The surface this minibinder covers on EPO16_03435, a UPF0102 protein from Chloroflexota, is a helical face with a neighbouring loop, where arginines flank a hydrophobic strip. Every structure and every effect on binding described here comes from computation rather than experiment.

Target sequence: MCTCPGGILPGVRARWKDHRVTERSQLLGAAGERIASRYLEQHGYEVVERNVRRLEGEIDLVALKGDTLVFVEVKLRTSRKMGAAVQQISAIKGAKLRALAEAYAADHPEYPANCRVDLVAIELTVGGDVGQLNHIENAIEG

Starting binder: QNLEELTLEFAFDFLEAFEEQMGDSEESQEMWEVLSDFLEENIRKGIKISINDLFDVMDEYAEEQ

In silico complex, binder last:
């Protein structure tokens, strides 16, 4: 139970290391949502709300484009030579997002009635650069 | 789309996310300053920055604690 007196505190370092992976994922996710929001605004969207949380789930971004209320899922992934780009939202996740979108729209009659669910997929290279950012309109599978 | 500009924007968005999520502890504030100084110095010197550079800086700071 003794730590070695050699100047390194294994318990402290091990505890810090165990938590660093979770913190990095959370920071990357939050940064991904911020860059997705900026990208959308540069492309004519008005982001009106972020991180909408309800009992049924969460909406990453809510935006306006013309006569359309757009609900955006943001996915950040690191490229590991697997090559699979995220191109769609699964039917199960999509059904949940549509239900959340309908509830949100009912609470906001000032927004357009036309609704859409989109995906912003961000890929980081192994080197840590943004390798790709894709905005996929109407991204629900099926 | 300029992927280098997006990477730099992502790096700053990461720093803002760090400020929002990591709290007000002295350690978190010092880490934020180290990351901010790293970004500013490399930009001033024209040195390309990646997300992995930010993680390396965080790791070095943590090893000094």
């Amino acid at each position: 139970m003794c730590t070695c007196p050699g100047g390194i505190l294994p318990g402290v370092r091990a505890r810090w290391k165990d938590h660093r992976v979770t913190e990095r994922s959370q920071l990357l996710g939050a940064a991904g949502e911020r860059i997705a929001s900026r990208y959308l605004e540069q492309h004519g969207y008005e982001v009106v709300e972020r991180n909408v949380r309800r009992l049924e789930g969460e909406i990453d971004l809510v935006a306006l484009k013309g006569d359309t209320l757009v609900f955006v899922e943001v996915k950040l992934r690191t490229s590991r030579k697997m090559g699979a780009a995220v191109q769609q939202i699964s039917a199960i996740k999509g059904a949940k997002l549509r239900a959340l979108a309908e509830a949100y729209a009912a609470d906001h009659p000032e927004y357009p009635a036309n609704c859409r669910v989109d995906l912003v997929a961000i890929e980081l290279t192994v080197g840590g650069d943004v390798g790709q950012l894709n905005h996929i309109e109407n991204a629900i599978e099926g | 789309q300029n992927l280098e500009e997006l990477t730099l924007e992502f790096a700053f968005d990461f720093l803002e996310a760090f400020e929002e999520q990591m709290g007000d502890s002295e350690e978190s504030q010092e880490m934020w300053e180290v990351l901010s100084d790293f970004l500013e110095e490399n930009i001033r010197k024209g040195i390309k920055i990646s997300i992995n550079d930010l993680f390396d800086v965080m790791d070095e700071y943590a090893e000094e604690q």

The binder's first helix lays Leu6, Phe10 and Phe14 along the strip, which includes target Leu27, Leu28, Ile35 and Val130, while its acidic residues meet target Arg34 and Arg38. Binder residues 50–52 hold the target loop around Gly128, and the third helix runs on toward target Trp16. Each step makes substitutions in the incumbent, the best binder so far.

What does Phe10→Ile do in the first helix?

Prediction: Computed affinity is about the same, and the starting design stays. Phe10 nestles among target Leu28, Ala31, Gly32, Ile35, Leu76 and Val130, whereas the smaller isoleucine finds no lasting contact. The binder shifts, bringing its Met22 against target Val12 and Trp16, which may offset the loss.

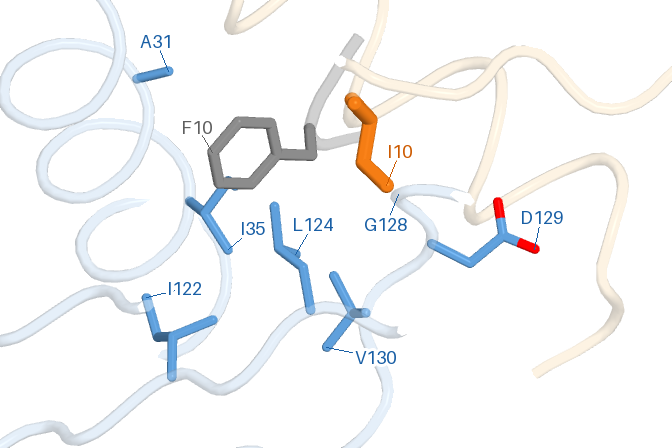
Phe10→Ile, with the old side chain gray, the new one orange, and target residues including Ala31, Ile35 and Val130 blue. Dashes in these pictures mark polar contacts in a single prediction; a bond that most other predictions lack is treated as absent in the text.

How does Glu20→Ile fare, farther along that helix?

Prediction: Predicted affinity hardly moves, so Glu20 remains. Its salt bridge to target Arg34 gives way to a glancing touch, suggesting that this charge pair contributes little.

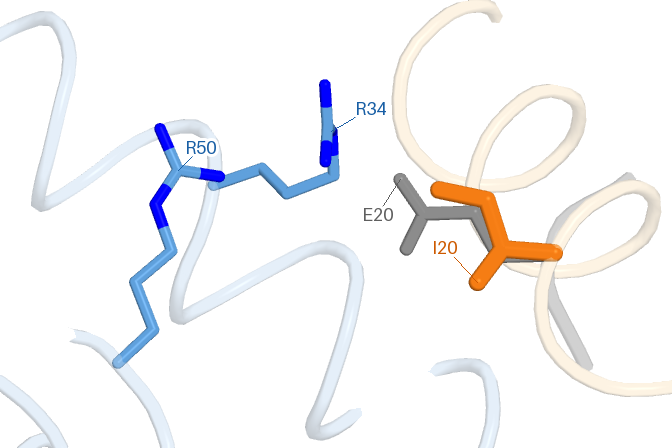
Glu20→Ile beside target Arg34 and Arg50.

What follows from Asp13→Glu, in the middle of the first helix?

Prediction: Predicted affinity increases greatly, making this the incumbent. Aspartate lies against target Ala31 and Arg34 and pairs with Arg38. Glutamate, one methylene longer, forms salt bridges with both arginines and also rests against target Ile35. The extra reach probably places the charge better between them.

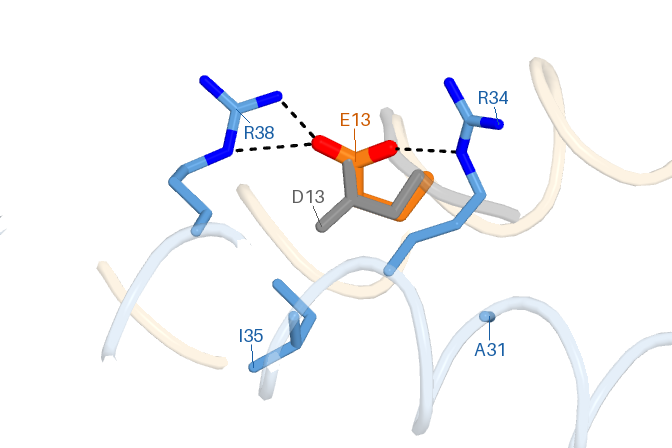
Asp13→Glu among target Ala31, Arg34, Ile35 and Arg38.

What if Phe14→Tyr, Glu16→Tyr, Phe55→Leu and Tyr61→Arg come together?

Prediction: The set is computed to be strongly unfavorable and is dropped. No reliable bound arrangement emerges. In the incumbent, Phe14 meets target Leu27 and Leu28, Glu16 pairs with target Arg34, and Phe55 covers target Arg24 and Leu28; Tyr61 has no stable partner. A hydroxyl among the leucines could be costly, but no substitution is isolated.

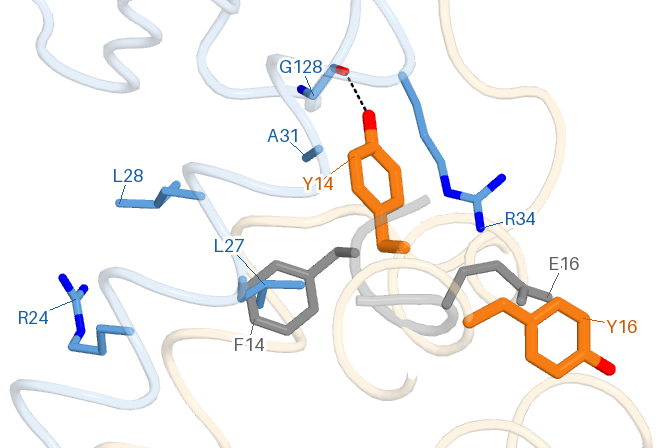
Phe14→Tyr and Glu16→Tyr near target Leu27, Leu28 and Arg34.

How do Met22→Phe in the first helix and Tyr61→Trp in the third affect binding?

Prediction: Predicted affinity increases, and both are carried forward. Methionine touches target Glu23, while phenylalanine also reaches Val12, Arg15 and Leu27. Where the tyrosine is unengaged, tryptophan settles against target Val12 and Arg13, its backbone hydrogen bonding to the arginine. Together the rings appear to extend packing over the target's N-terminal region.

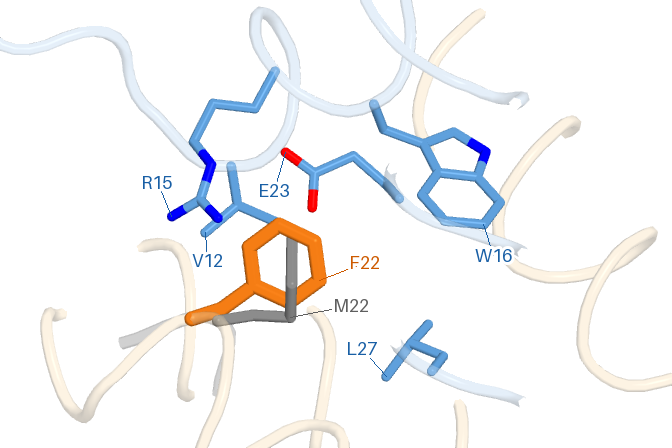
Met22→Phe with target Val12, Arg15, Glu23 and Leu27.

What comes of Leu6→Glu, Glu16→Ser, Phe22→Gln and Phe55→His?

Prediction: Modelled affinity decreases sharply, and the incumbent stands. The variant cannot be placed with confidence. Beforehand, binder Leu6 contacts target Ile35, Val130 and Leu133; Phe22 covers the patch around target Val12; and Phe55 meets target Trp16, Arg24 and Leu28. Polar replacements plausibly suit these surfaces poorly. Serine also cannot keep Glu16's salt bridge to target Arg34.

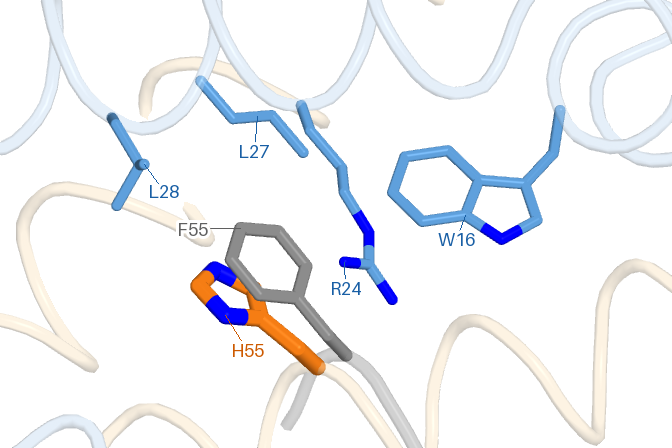
Phe55→His laid onto the earlier design's pose, near target Trp16, Arg24 and Leu28.

What is the effect of Glu9→Ile in the first helix?

Prediction: It is computed to be unfavorable and is not kept. Glutamate only brushes target Ile35, Arg38 and Gln42, while isoleucine leans on Arg38. Removing a negative charge near that arginine may matter, as may the loss of packing between binder Leu6 and target Leu133.

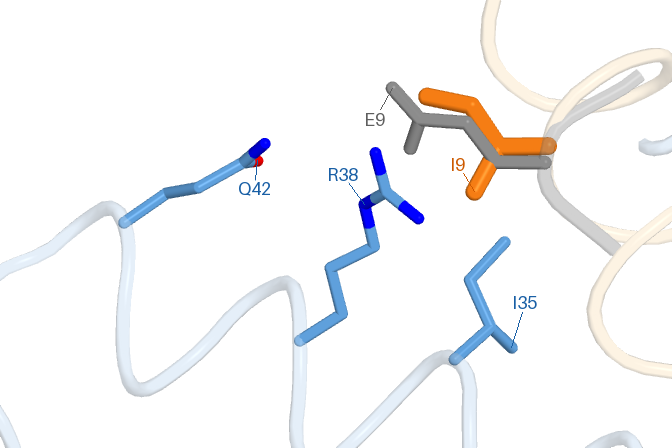
Glu9→Ile beside target Ile35, Arg38 and Gln42.

What about Glu20→Trp, Phe22→Tyr, Glu27→Tyr and Asn52→Phe?

Prediction: A large decrease in predicted affinity rules out this set. Glu27, in the second helix, pairs with target Arg13 and hydrogen bonds to the backbone there; tyrosine scarcely touches it. Phe52 keeps packing but lacks Asn52's hydrogen bonds to the backbone of target Val126 and Gly127, and Trp20 gives up target Arg34. These polar losses probably outweigh Tyr22's new hydrogen bond to target Glu23.

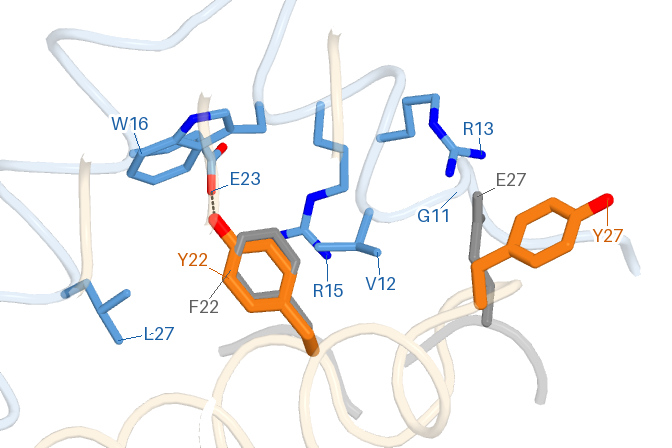
Phe22→Tyr and Glu27→Tyr with target Val12, Arg13, Arg15 and Glu23.

How does the binder respond to Phe18→Tyr, Ile49→Asn, Trp61→Asp and Ala62→Asp?

Prediction: Computed affinity decreases steeply, and none is retained. The new contacts are uncertain because no dependable complex results. In the incumbent, Phe18 and Trp61 both touch target Val12, Ala62 meets target Lys17, and Ile49 grazes target Asp129. Lost hydrophobic packing may cost more than the aspartates could gain from nearby positive charges.

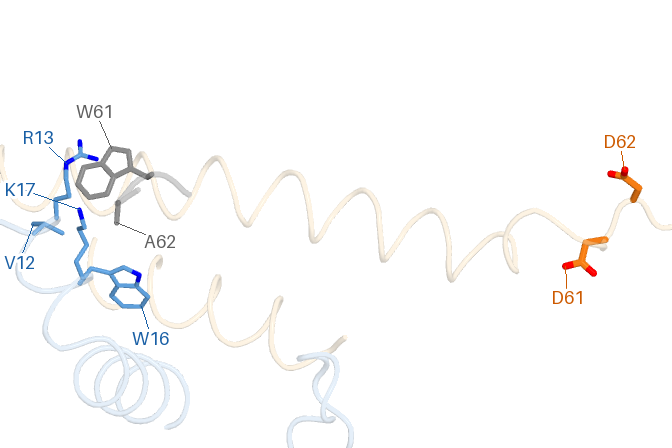
Trp61→Asp and Ala62→Asp laid onto the earlier design's pose, by target Val12, Arg13, Trp16 and Lys17.

Where do Leu6→Phe, Glu13→Ile, Asp59→Glu and Glu64→Asp lead?

Prediction: The step is computed to be highly unfavorable, so the incumbent holds. Ile13 packs broadly but cannot form glutamate's salt bridge to target Arg34. Phe6 retains target Val130 while losing Ile35 and Leu133. Contacts at binder positions 59 and 64 are unchanged, which points tentatively to the first-helix substitutions.

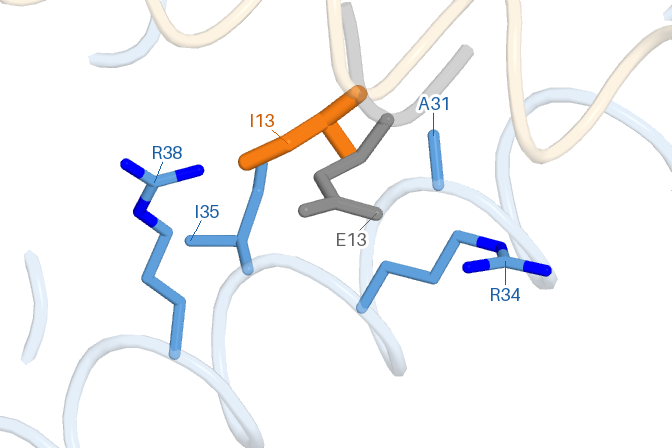
Glu13→Ile among target Ala31, Arg34, Ile35 and Arg38.

What happens with Leu3→Val, Thr7→Ser, Phe22→Asp and Glu64→Tyr?

Prediction: Predicted affinity decreases greatly, and the variant, whose placement is unresolved, is discarded. In the incumbent, Leu3 touches target Gly131, Thr7 hydrogen bonds to the backbone of target Val130, and Glu64 skims target Arg13. Trading Phe22's ring for a negative charge beside target Glu23 is a plausible cause, though not an isolated one.

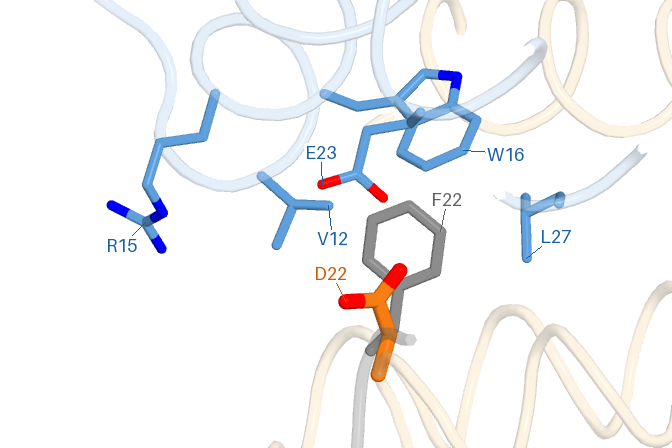
Phe22→Asp near target Val12, Arg15, Glu23 and Leu27.

Do Gln1→Pro at the binder's tip and Glu41→Asp in its second helix change anything?

Prediction: Modelled affinity stays level, and neither is adopted. Proline just reaches target Leu133, where glutamine has no regular contact, and position 41 engages the target in neither form.

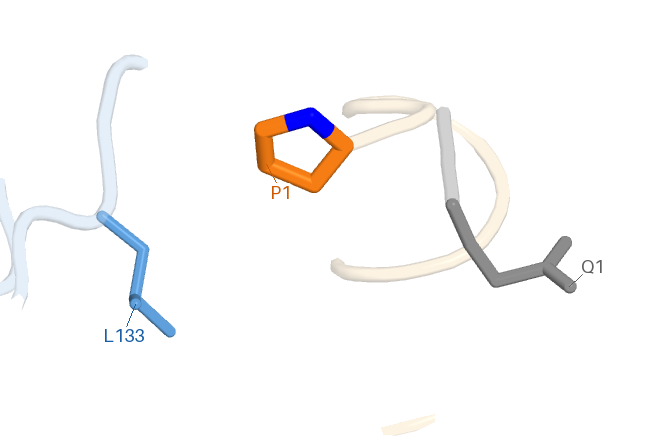
Gln1→Pro beside target Leu133.

How does Ile51→Val fare at the start of the third helix?

Prediction: Predicted affinity decreases, so Ile51 stays. Valine preserves the packing and backbone hydrogen bond with target Gly128 and adds contact with target Leu28. However, binder Asn52 loses its hydrogen bond to target Val126, and Phe10 leaves target Gly32, so a small rearrangement may be responsible.

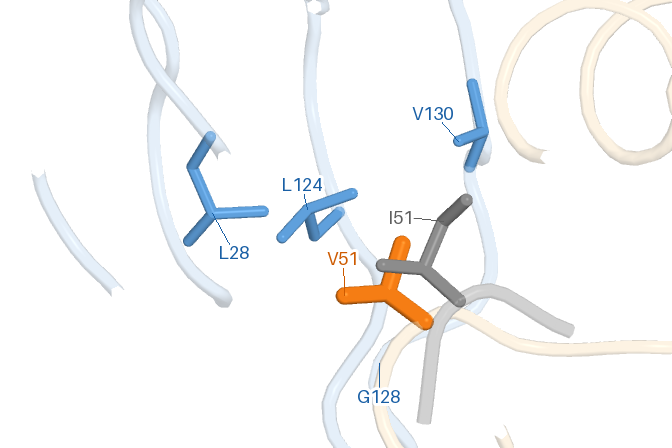
Ile51→Val with target Leu28, Leu124, Gly128 and Val130.

What does Gln21→His do near the end of the first helix?

Prediction: The substitution is computed to be neutral, leaving the incumbent in place. Histidine, like glutamine, hydrogen bonds with target Arg15 and Glu23 and lies against Gln26 and Leu27. Glutamine's further hydrogen bonds to the latter pair seem dispensable.

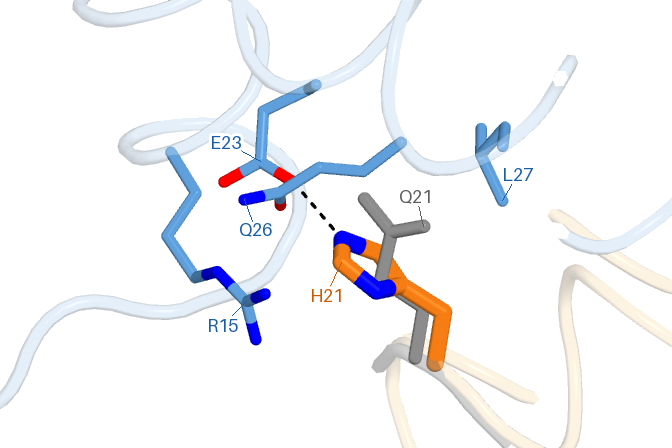
Gln21→His among target Arg15, Glu23, Gln26 and Leu27.

And if Gln21→His comes with Glu16→Gly, Ser28→Ala and Phe55→Ile?

Prediction: The combination is computed to be favorable and becomes the incumbent. Gly16 gives up the salt bridge to target Arg34, Ile55 keeps target Trp16 and Arg24 but loses Leu28, His21 bonds to target Arg15 and Glu23, and position 28 still only grazes target Val12. These contacts do not explain the gain. Adjustments elsewhere may: binder Glu13 adds a backbone hydrogen bond to target Arg34, and Phe14 regains target Leu28.

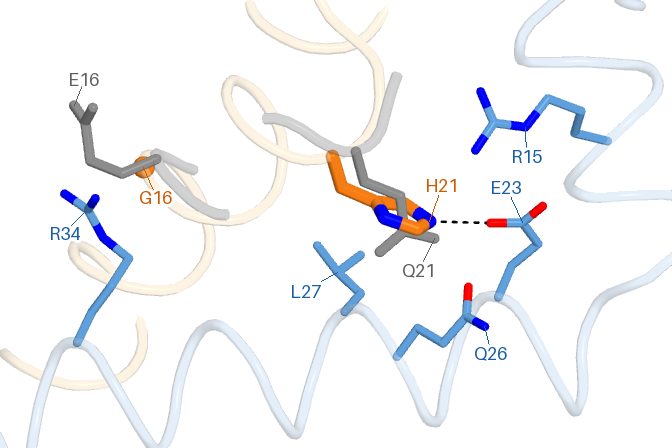
Gln21→His and Glu16→Gly with target Arg15, Glu23, Gln26 and Arg34.

What results from Phe18→Val, Ile43→Val, Ile51→Val and Ile55→Phe?

Prediction: Computed affinity increases, and all four are carried forward. The restored Phe55 and the new Val51 both pick up target Leu28, although Val51 loses the backbone hydrogen bond to target Gly128. Val18 keeps target Leu27 but releases Val12, and position 43 stays off the interface. Better coverage of target Leu28 may help. Since Ile51→Val alone is computed to be unfavorable, its effect is either context dependent or outweighed here.

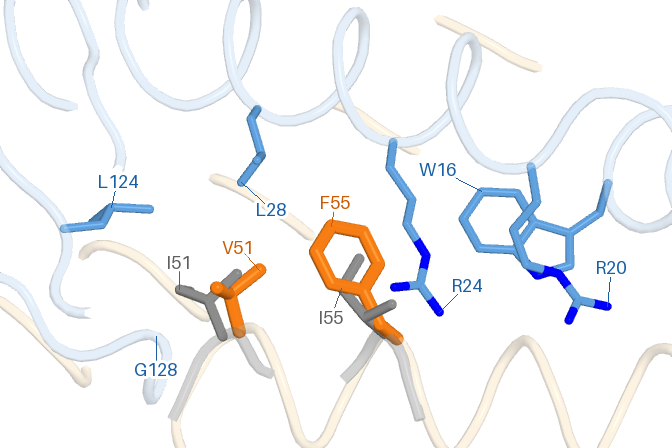
Ile55→Phe and Ile51→Val near target Trp16, Arg24, Leu28 and Gly128.

How do Glu9→Ile, Gly16→Ala, Asp37→Ser and Glu63→Asp perform together?

Prediction: Predicted affinity decreases markedly, and the set is dropped. Position 9 trades its salt bridge with target Arg38 for packing, while binder Thr7 loses its hold on target Asp129 and Val130. These losses seem likelier causes than the rest: Ala16 gains packing against target Arg34, Asp63 still pairs with target Arg20, and position 37 remains unengaged.

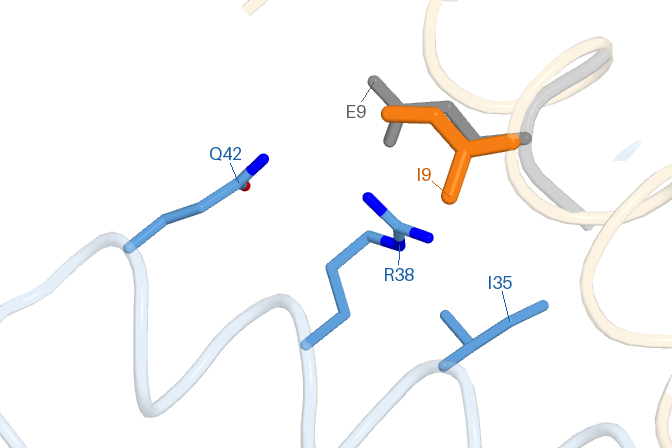
Glu9→Ile with target Ile35, Arg38 and Gln42.

What if Glu9→Ile and Glu63→Asp instead accompany Gln1→Pro and Gly16→Pro?

Prediction: This too is computed to be strongly unfavorable and is set aside. Pro1 and Pro16 turn faint touches into packing against target Tyr39 and Arg34 respectively, and Asp63 retains target Arg20. Yet position 9 again loses its salt bridge to target Arg38, and Glu13's backbone no longer bonds to target Arg34. A proline within the first helix may also strain it.

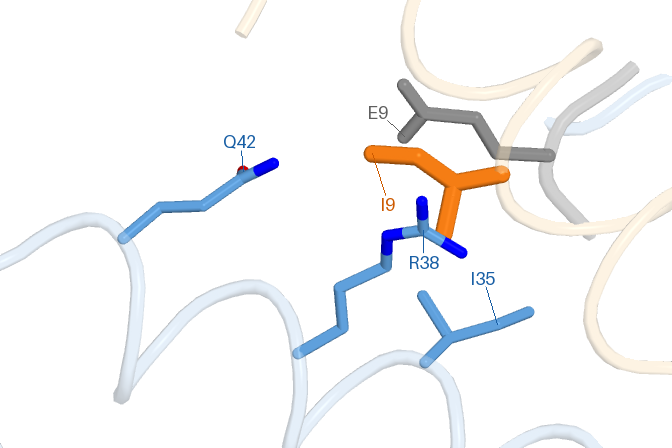
Glu9→Ile near target Ile35, Arg38 and Gln42.

What do Glu20→Met and Phe22→Tyr bring?

Prediction: Expected affinity is essentially unchanged, and the incumbent remains. Methionine forfeits salt bridges to target Arg34 and Arg50. Tyrosine preserves most of the ring's packing, losing target Leu27 but adding a hydrogen bond to Glu23. Both effects may be small, or they may cancel.

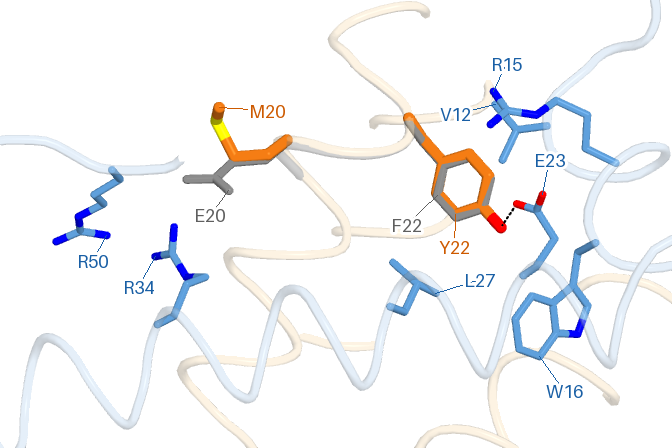
Phe22→Tyr and Glu20→Met with target Val12, Glu23, Arg34 and Arg50.

The best design overall has far higher predicted affinity than the start and a confidently modelled interface. It carries Asp13→Glu, Glu16→Gly, Phe18→Val, Gln21→His, Met22→Phe, Ser28→Ala, Ile43→Val, Ile51→Val and Tyr61→Trp.

Final binder: QNLEELTLEFAFEFLGAVEEHFGDSEEAQEMWEVLSDFLEENVRKGIKISVNDLFDVMDEWAEEQ

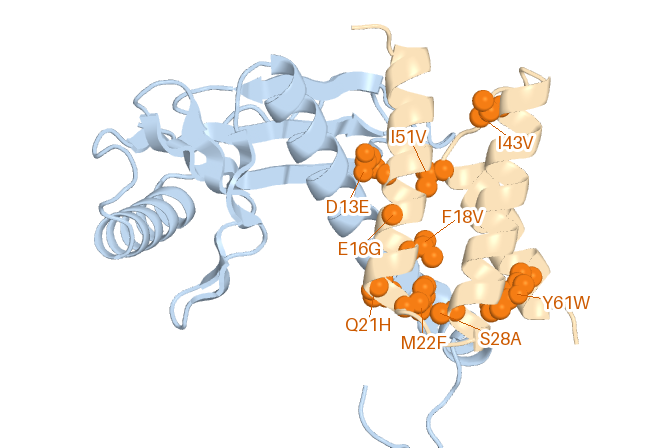
The whole final complex, with the target pale blue, the binder pale orange, and side chains that differ from the start as orange spheres.

What, then, does this target want from a binder?

The predictions favor glutamates at binder positions 9 and 13, facing target Arg38 and Arg34, with Glu13 the clearest single gain. They also favor aromatic rings at binder positions 22 and 61 around target Val12, a benefit seen jointly. Along the hydrophobic strip, the preferred design uses nonpolar side chains at 6, 10, 14, 18, 51 and 55, with some freedom in size at 10, 18 and 55. Binder Thr7, Glu27 and Asn52 supply hydrogen bonds to the target's backbone, though their individual worth is untested. Salt bridges from binder positions 16 and 20 appear optional.

The predictions argue against isoleucine at position 9 and, on the weaker evidence of combined substitutions, against removing the charge at 13, putting acids or other nonaromatic polar side chains at 6, 22 or 61, replacing Glu27 and Asn52 with rings, or placing proline inside the first helix.